# Nanobody design against a gammaproteobacterial toxin

The target is a toxin from Gammaproteobacteria.

Target sequence: MASYQLRELARADLAAIWRYTAKHWGQRQADCYLRDLHHACVELADNPYLGRTRDEVKCGYRSLPQGRHVIFYLITASGVEIIGFPHQSEDVIGHFETDLP

Starting nanobody, numbered sequentially along the chain: QVQLVESGGGLVQAGDSLRLSCAASGRTYSTYYSGWFRQALGKEREFVAVIDLSDGSTYYTDSVKGRFTISRDNAKNTVYLQMNSLKPEDTAVYYCARAFAGDYDDGYFIFIAEYWGQGTQVTVSS

A model of the two together, with the target as the first chain:
Amino acid sequence: MASYQLRELARADLAAIWRYTAKHWGQRQADCYLRDLHHACVELADNPYLGRTRDEVKCGYRSLPQGRHVIFYLITASGVEIIGFPHQSEDVIGHFETDLP
Amino acid sequence: QVQLVESGGGLVQAGDSLRLSCAASGRTYSTYYSGWFRQALGKEREFVAVIDLSDGSTYYTDSVKGRFTISRDNAKNTVYLQMNSLKPEDTAVYYCARAFAGDYDDGYFIFIAEYWGQGTQVTVSS
Repeated sequence: MASYQLRELARADLAAIWRYTAKHWGQRQADCYLRDLHHACVELADNPYLGRTRDEVKCGYRSLPQGRHVIFYLITASGVEIIGFPHQSEDVIGHFETDLP
Repeated sequence: QVQLVESGGGLVQAGDSLRLSCAASGRTYSTYYSGWFRQALGKEREFVAVIDLSDGSTYYTDSVKGRFTISRDNAKNTVYLQMNSLKPEDTAVYYCARAFAGDYDDGYFIFIAEYWGQGTQVTVSS
């Protein structure tokens, strides 16, 4: 069975999303929102081709929208590697520039 | 399909030590934190100790610092809580948990749990 792994940037993104959502809508909403992101990542691990190809961002990248964010990921031998969770209105390339090269 | 099984609880005297184990079985999705929580009779569940499974960083509630140690054995997919110098106020049901997200924020650990164990009773008599 497949699994998902989070890159350092993706872990940081989840923490930031939780803090932002908790500040604006409360902790219960933030927990629910993160659980939805988690369940989407589980779905991607089981169905890696569910997202769109995003080779224009970087070779092998794929994406799947979830809520107000977009899950960026790579397919791996054991499932998927989650690269990050940029906001749907965010400059995707800018979001990933700090994840050198 | 992940099951967390706690073991090692029991009745001990003040000053004694116990070691709790939390073995995980089944398919493990990316859960990056493992933790121990406890619930004393009539109280809310409280954070005890957390370990970041990626880098081994540990976090403790103030009342157990210096007495309790959380550790892991990745080969056995098991997390331990070594409890030394036990006090009657440590009496509680101890739960292990795995979280897919978390963050430490000055004195408390934000812990977004996916899986919880069934709990193991620790009773410390004076």

Nobody has measured binding for these designs; every structure and outcome here is a model's prediction.

## Contacts from CDR1 and CDR3

Trial 1, Y32Q+D105G+E114F, ranks lower than the starting nanobody, which remains the working design. The binder's Tyr32 hydrogen-bonds to target Gln5 and the Leu6 backbone while resting against Leu6 and Arg11. Binder Glu114 hydrogen-bonds to target His38, and Asp105 grazes target Arg19. The model cannot place the mutant reliably, so its new contacts are unknown.

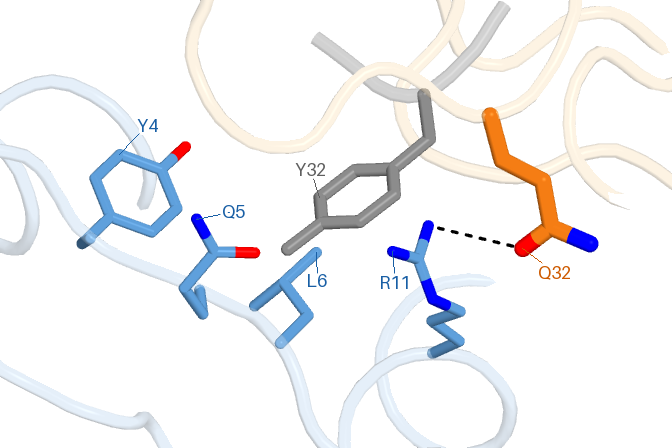
Y32Q near target Gln5, Leu6 and Arg11, with the old side chain gray, the new one orange and target residues blue. Only one of the repeated predictions is pictured each time, with dashes for its possible hydrogen bonds; the description keeps to bonds found in a majority of the models.

In trial 2, F100G+E114D is expected to hurt and is dropped. The binder's Phe100 lies against target Leu34, Arg35 and His38. Glycine removes that ring, and aspartate at 114 has less reach toward His38. Either could explain why no dependable pose emerges.

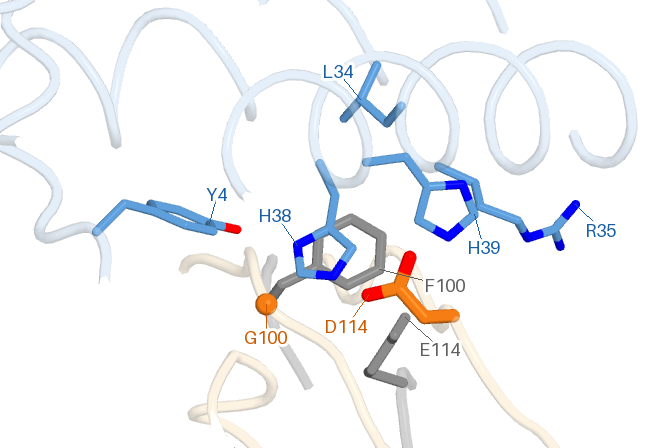
F100G+E114D near target Leu34, Arg35 and His38.

Trial 3, Y29I+D103E+Y104S, is a predicted loss. Binder Tyr29 touches target Val42, Asp103 forms a salt bridge with target Arg19, and Tyr104 brushes that arginine. Glutamate preserves the charge, but two aromatic rings disappear alongside it, and the uncertain pose cannot tell us which change matters.

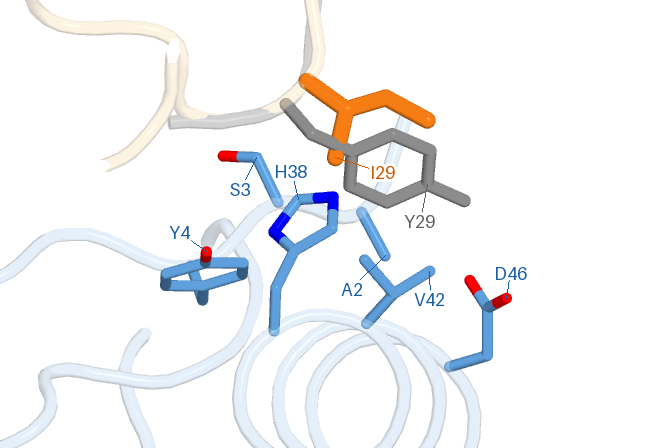
Y29I near target Tyr4, Val42 and Asp46.

Y29G+Y33F+F100Y, trial 4, also ranks lower. Glycine gives up the side chain touching target Val42, and phenylalanine lacks the hydroxyl that lets binder Tyr33 hydrogen-bond to target Arg11. Position 100 gains a hydroxyl near target Leu34. The binder's placement is too doubtful to separate these effects.

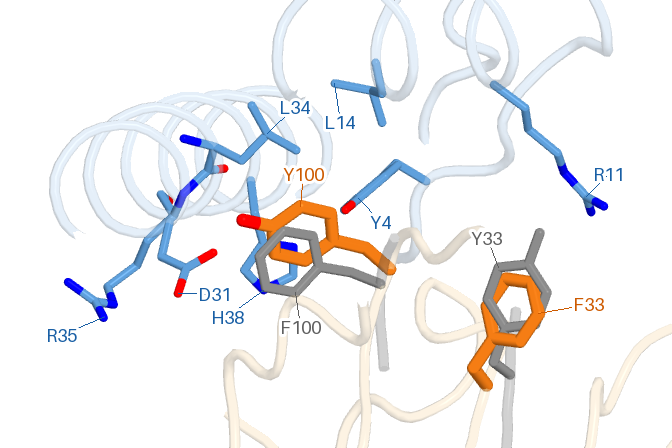
F100Y and Y33F near target Arg11, Leu34, Arg35 and His38.

Trial 5, R27K+Y32W+I110V, is predicted to be harmful. Binder Arg27 touches target Met1, and Ile110 meets target Trp18. Each replacement stays within its chemical family, yet the model finds no convincing arrangement, a reminder that similar residues still differ in shape.

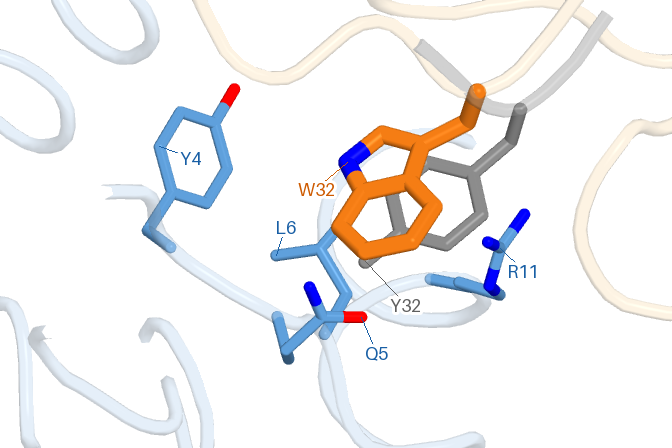
Y32W near target Gln5, Leu6 and Arg11.

Trial 6, Y32T+F100R+I110V, is less likely to bind, by the model, and has no trustworthy pose. The binder loses the rings facing target Leu6 and Leu34 and trims the side chain facing Trp18. Arginine at 100 might also be repelled by target Arg35. The starting nanobody is still the working design.

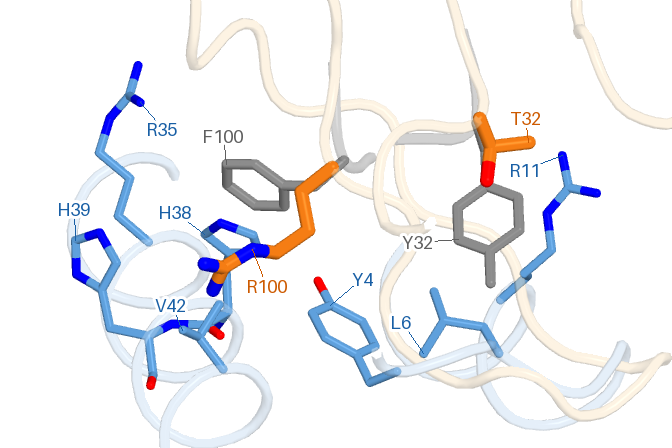
F100R and Y32T, overlaid on the working design's pose, near target Leu6, Arg11, Arg35 and His38.

## CDR1 and the target's N-terminal region

In trial 7, T28G is predicted to be harmless, but brings no gain and is not kept. Neither residue makes a steady target contact, which probably explains the tolerance. Elsewhere, binder Asp105 settles against target Arg19, and Glu114 loses its packing with target His38.

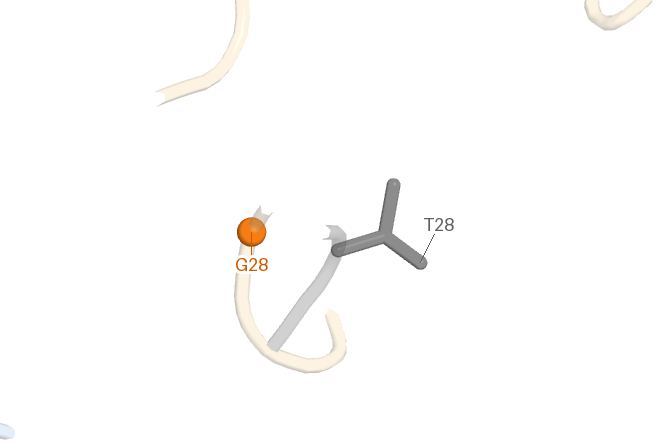
T28G, with no target residue close enough to be drawn.

Trial 8, R27F+Y32N, is a predicted loss. It replaces the binder side chain touching target Met1 and removes the tyrosine ring lying against target Leu6 and Arg11. Asparagine can hydrogen-bond but covers much less surface. With the pose unresolved, neither mutation can be singled out.

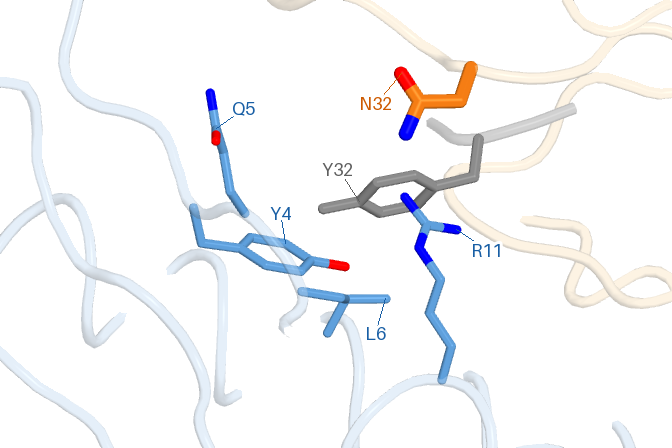
Y32N near target Gln5, Leu6 and Arg11.

S30G, trial 9, ranks about level and is left out. Binder Ser30 touches target Tyr4 and hydrogen-bonds to its backbone, whereas glycine only skims it. New contacts, from binder Tyr29 to target Ser3 and from Ile112 to target Asp31, may compensate.

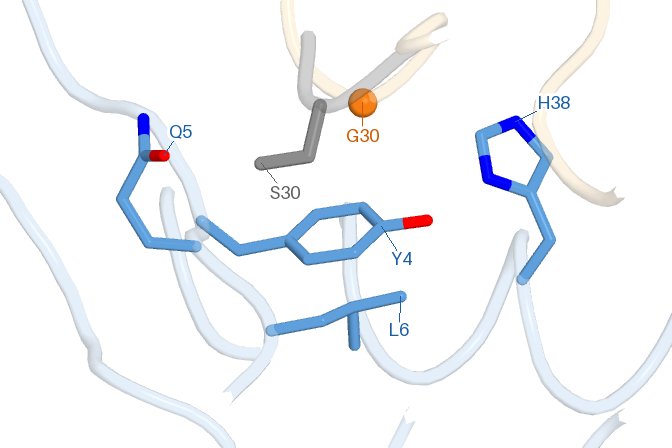
S30G near target Tyr4, Gln5 and Leu6.

In trial 10, Y33H is expected to hurt. The shorter histidine may miss the hydrogen bond that binder Tyr33 makes with target Arg11, though the model gives no reliable pose to check. As a lone mutation, it shows that this design is sensitive at position 33.

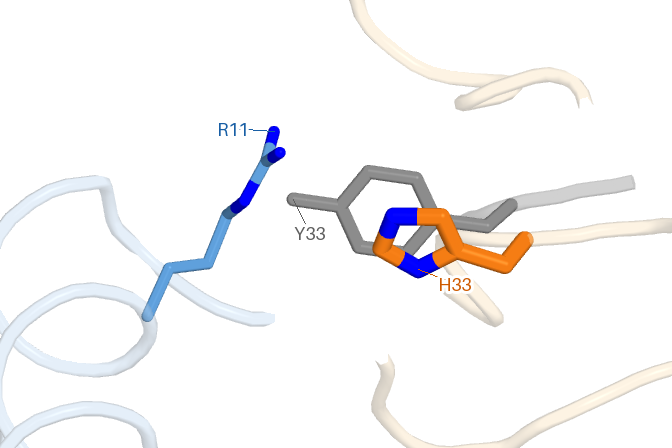
Y33H near target Arg11.

Trial 11, Y29R, is a large predicted gain and becomes the working design. Tyrosine touched only target Val42. Arginine keeps that contact, adds Met1, hydrogen-bonds to the Ala2 backbone and forms a salt bridge with Asp46, while its own backbone bonds to that of target Tyr4. Binder Ile110 also picks up target Arg19. Arginine probably suits this spot because its long stem meets nonpolar residues while its charged tip reaches an acid, a combination that tyrosine, isoleucine and glycine lack.

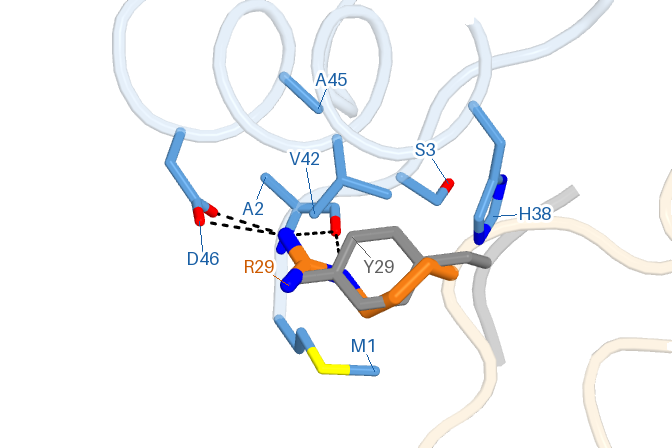
Y29R near target Met1, Ala2, Val42 and Asp46.

## The target's helical face and neighboring strand

In trial 12, S30H+Y32Q+A101F ranks higher, and all three join the working design. Binder His30 keeps serine's hydrogen bond to the target Tyr4 backbone and extends to Ser3, His38 and Val42. Phe101 covers target Leu14, Ala15 and Leu34, where alanine reached only Leu14, and binder Ile112 gains target Asp31.

There are costs too. Binder Gln32 holds none of tyrosine's contacts steadily, Arg29 loses target Val42 and its backbone bond to Tyr4, and Asp52 loses its salt bridge with target Arg11. The added ring contacts plausibly outweigh these, but no mutation is isolated. Y32Q was also part of trial 1, so one mutation can appear in both a loss and a gain.

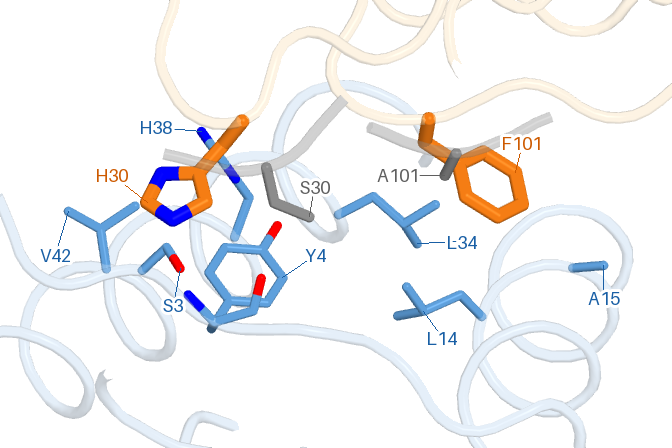
S30H and A101F near target Tyr4, Leu14, Ala15, Leu34 and His38.

Trial 13, D105Q, leaves the ranking essentially unchanged and is not adopted. Binder Asp105 now forms a salt bridge with target Arg19, which neutral glutamine merely grazes. The bridge seems dispensable, perhaps because binder Asp103 can pair with the same arginine.

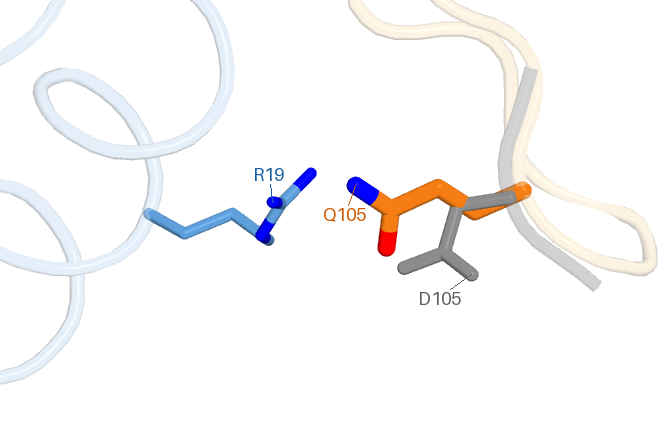
D105Q near target Arg19.

Y33A+A113V, trial 14, is expected to help greatly, and both mutations are carried forward. Binder Tyr33 by now only brushes target Arg11, so alanine, with no steady contact, gives up little, unlike the situation in trial 10. Val113 retains alanine's backbone hydrogen bond to target Arg35. Binder Arg29 recovers target Val42 and the Tyr4 backbone bond, while His30 trades target Ser3, His38 and Val42 for Leu6. CDR1 may be seated better, but the contacts do not reveal which mutation is responsible.

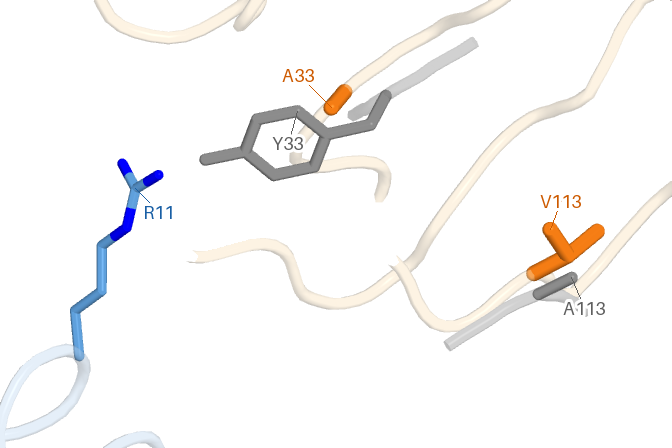
A113V and Y33A, shown with target Arg11.

Trial 15, D105I+F111L, is a large predicted loss, and the model no longer places the binder with confidence. Isoleucine cannot form a salt bridge with target Arg19, but trial 13 suggests that alone costs little. Binder Phe111 has no steady target contact, so the contacts leave this unexplained; either mutation might disturb the shape of CDR3.

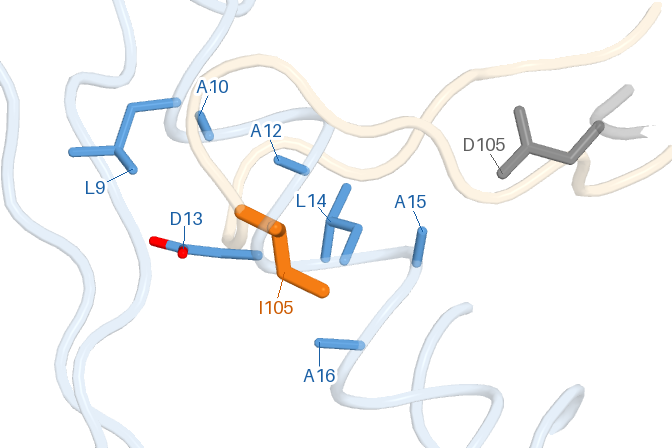
D105I, overlaid on the working design's pose, near target Ala12, Asp13 and Ala15.

In trial 16, H30V+Q32W ranks far lower. Binder Val30 still touches target Tyr4 but loses histidine's backbone hydrogen bond and its Leu6 contact. Gln32 has come to rest against target Arg11; tryptophan touches both Arg11 and Leu6, while binder Ser54 loses its hydrogen bond to Arg11. The extra bulk apparently does not repay the lost polar contacts.

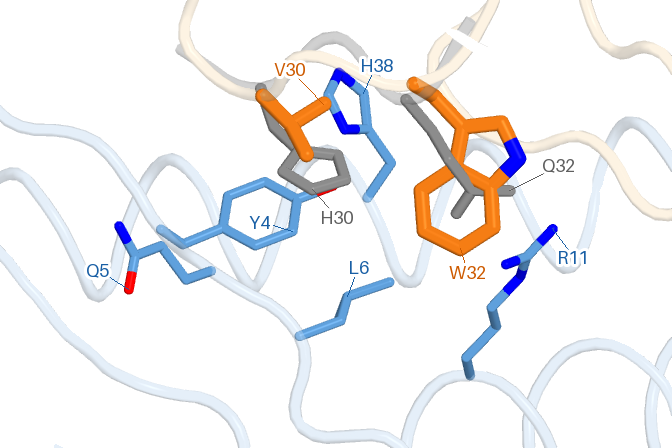
H30V+Q32W near target Tyr4, Leu6 and Arg11.

## CDR3 along the Arg11 to Arg19 helix

Trial 17, D103S, is predicted to be harmless, and the working design stays as it is. Binder Asp103 touches target Ala15 and forms a salt bridge with Arg19; serine keeps only a faint contact with Ala15. Mirroring trial 13, the remaining Asp105 may be enough for Arg19.

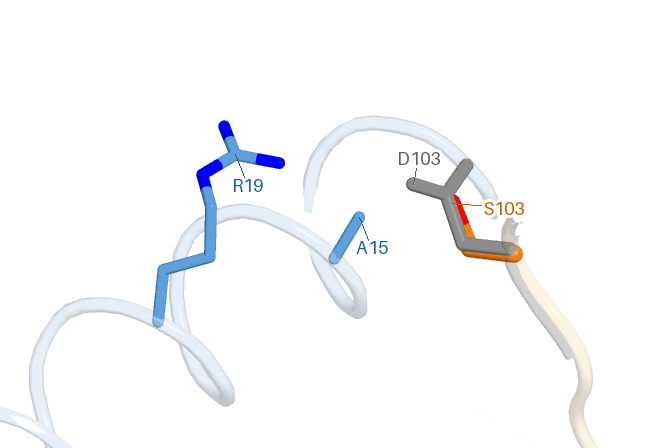
D103S near target Ala15 and Arg19.

Trial 18, R27P+G102E+D105N, is much less likely to bind, by the model, and its pose is uncertain. Binder Arg27 hardly contacts target Met1, but proline restricts the backbone. Asparagine removes a charge facing target Arg19. Binder Gly102 hydrogen-bonds through its backbone to target Arg11, an approach that may leave no room for glutamate. The blame cannot be divided.

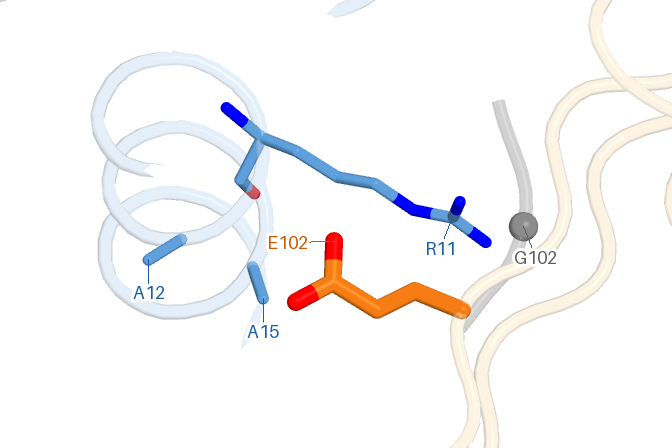
G102E, overlaid on the working design's pose, near target Arg11, Ala12 and Ala15.

In trial 19, I110F is expected to hurt badly and is rejected. Phenylalanine lies against target Trp18, as isoleucine did, but binder Tyr108 loses its contact with that tryptophan. The larger ring may crowd its neighbor out.

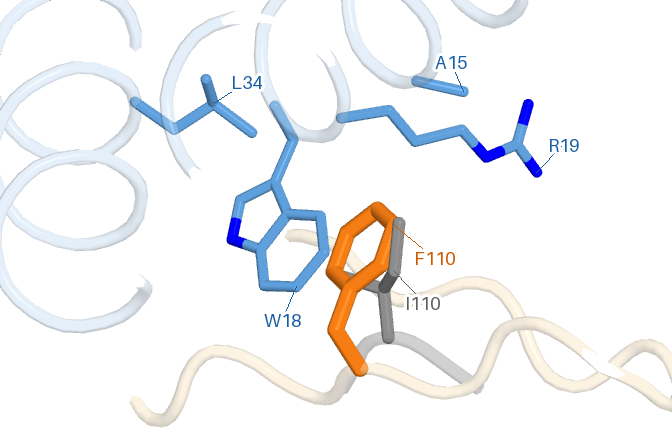
I110F near target Trp18, Arg19 and Leu34.

## What the target wants from a binder

The best design comes from trial 14. It carries Y29R+S30H+Y32Q+Y33A+A101F+A113V and ranks far above the start, with a confidently modelled interface.

Final sequence: QVQLVESGGGLVQAGDSLRLSCAASGRTRHTQASGWFRQALGKEREFVAVIDLSDGSTYYTDSVKGRFTISRDNAKNTVYLQMNSLKPEDTAVYYCARAFFGDYDDGYFIFIVEYWGQGTQVTVSS

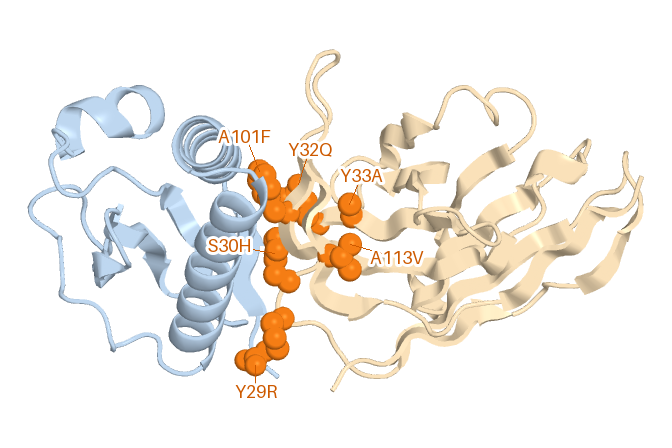
The final complex, with the target pale blue, the binder pale orange and side chains that differ from the start as orange spheres.

The predictions most clearly favor arginine at binder position 29, reaching target Asp46 and the N-terminal backbone. Beside it, they favor a residue at 30 that can hydrogen-bond to the target Tyr4 backbone, such as histidine. Binder Asp52, Ser54 and the Gly102 backbone supply polar partners for target Arg11.

Along the helices, the favored design has aromatic rings at binder positions 100 and 101, covering target Leu14, Ala15, Leu34 and His38, with Ile110 and Tyr108 sharing target Trp18. Binder Glu114 hydrogen-bonds to target His38, and the Val113 backbone to Arg35. Either Asp103 or Asp105 can give way to a neutral polar residue, but removing both is untested.

The predictions argue against phenylalanine at 110 and, less firmly because other mutations came along, against replacing Phe100 or Gly102 or putting tryptophan at 32. The tyrosines at 32 and 33 depend on context: variants replacing them rank lower in the starting design, yet the best design has neither.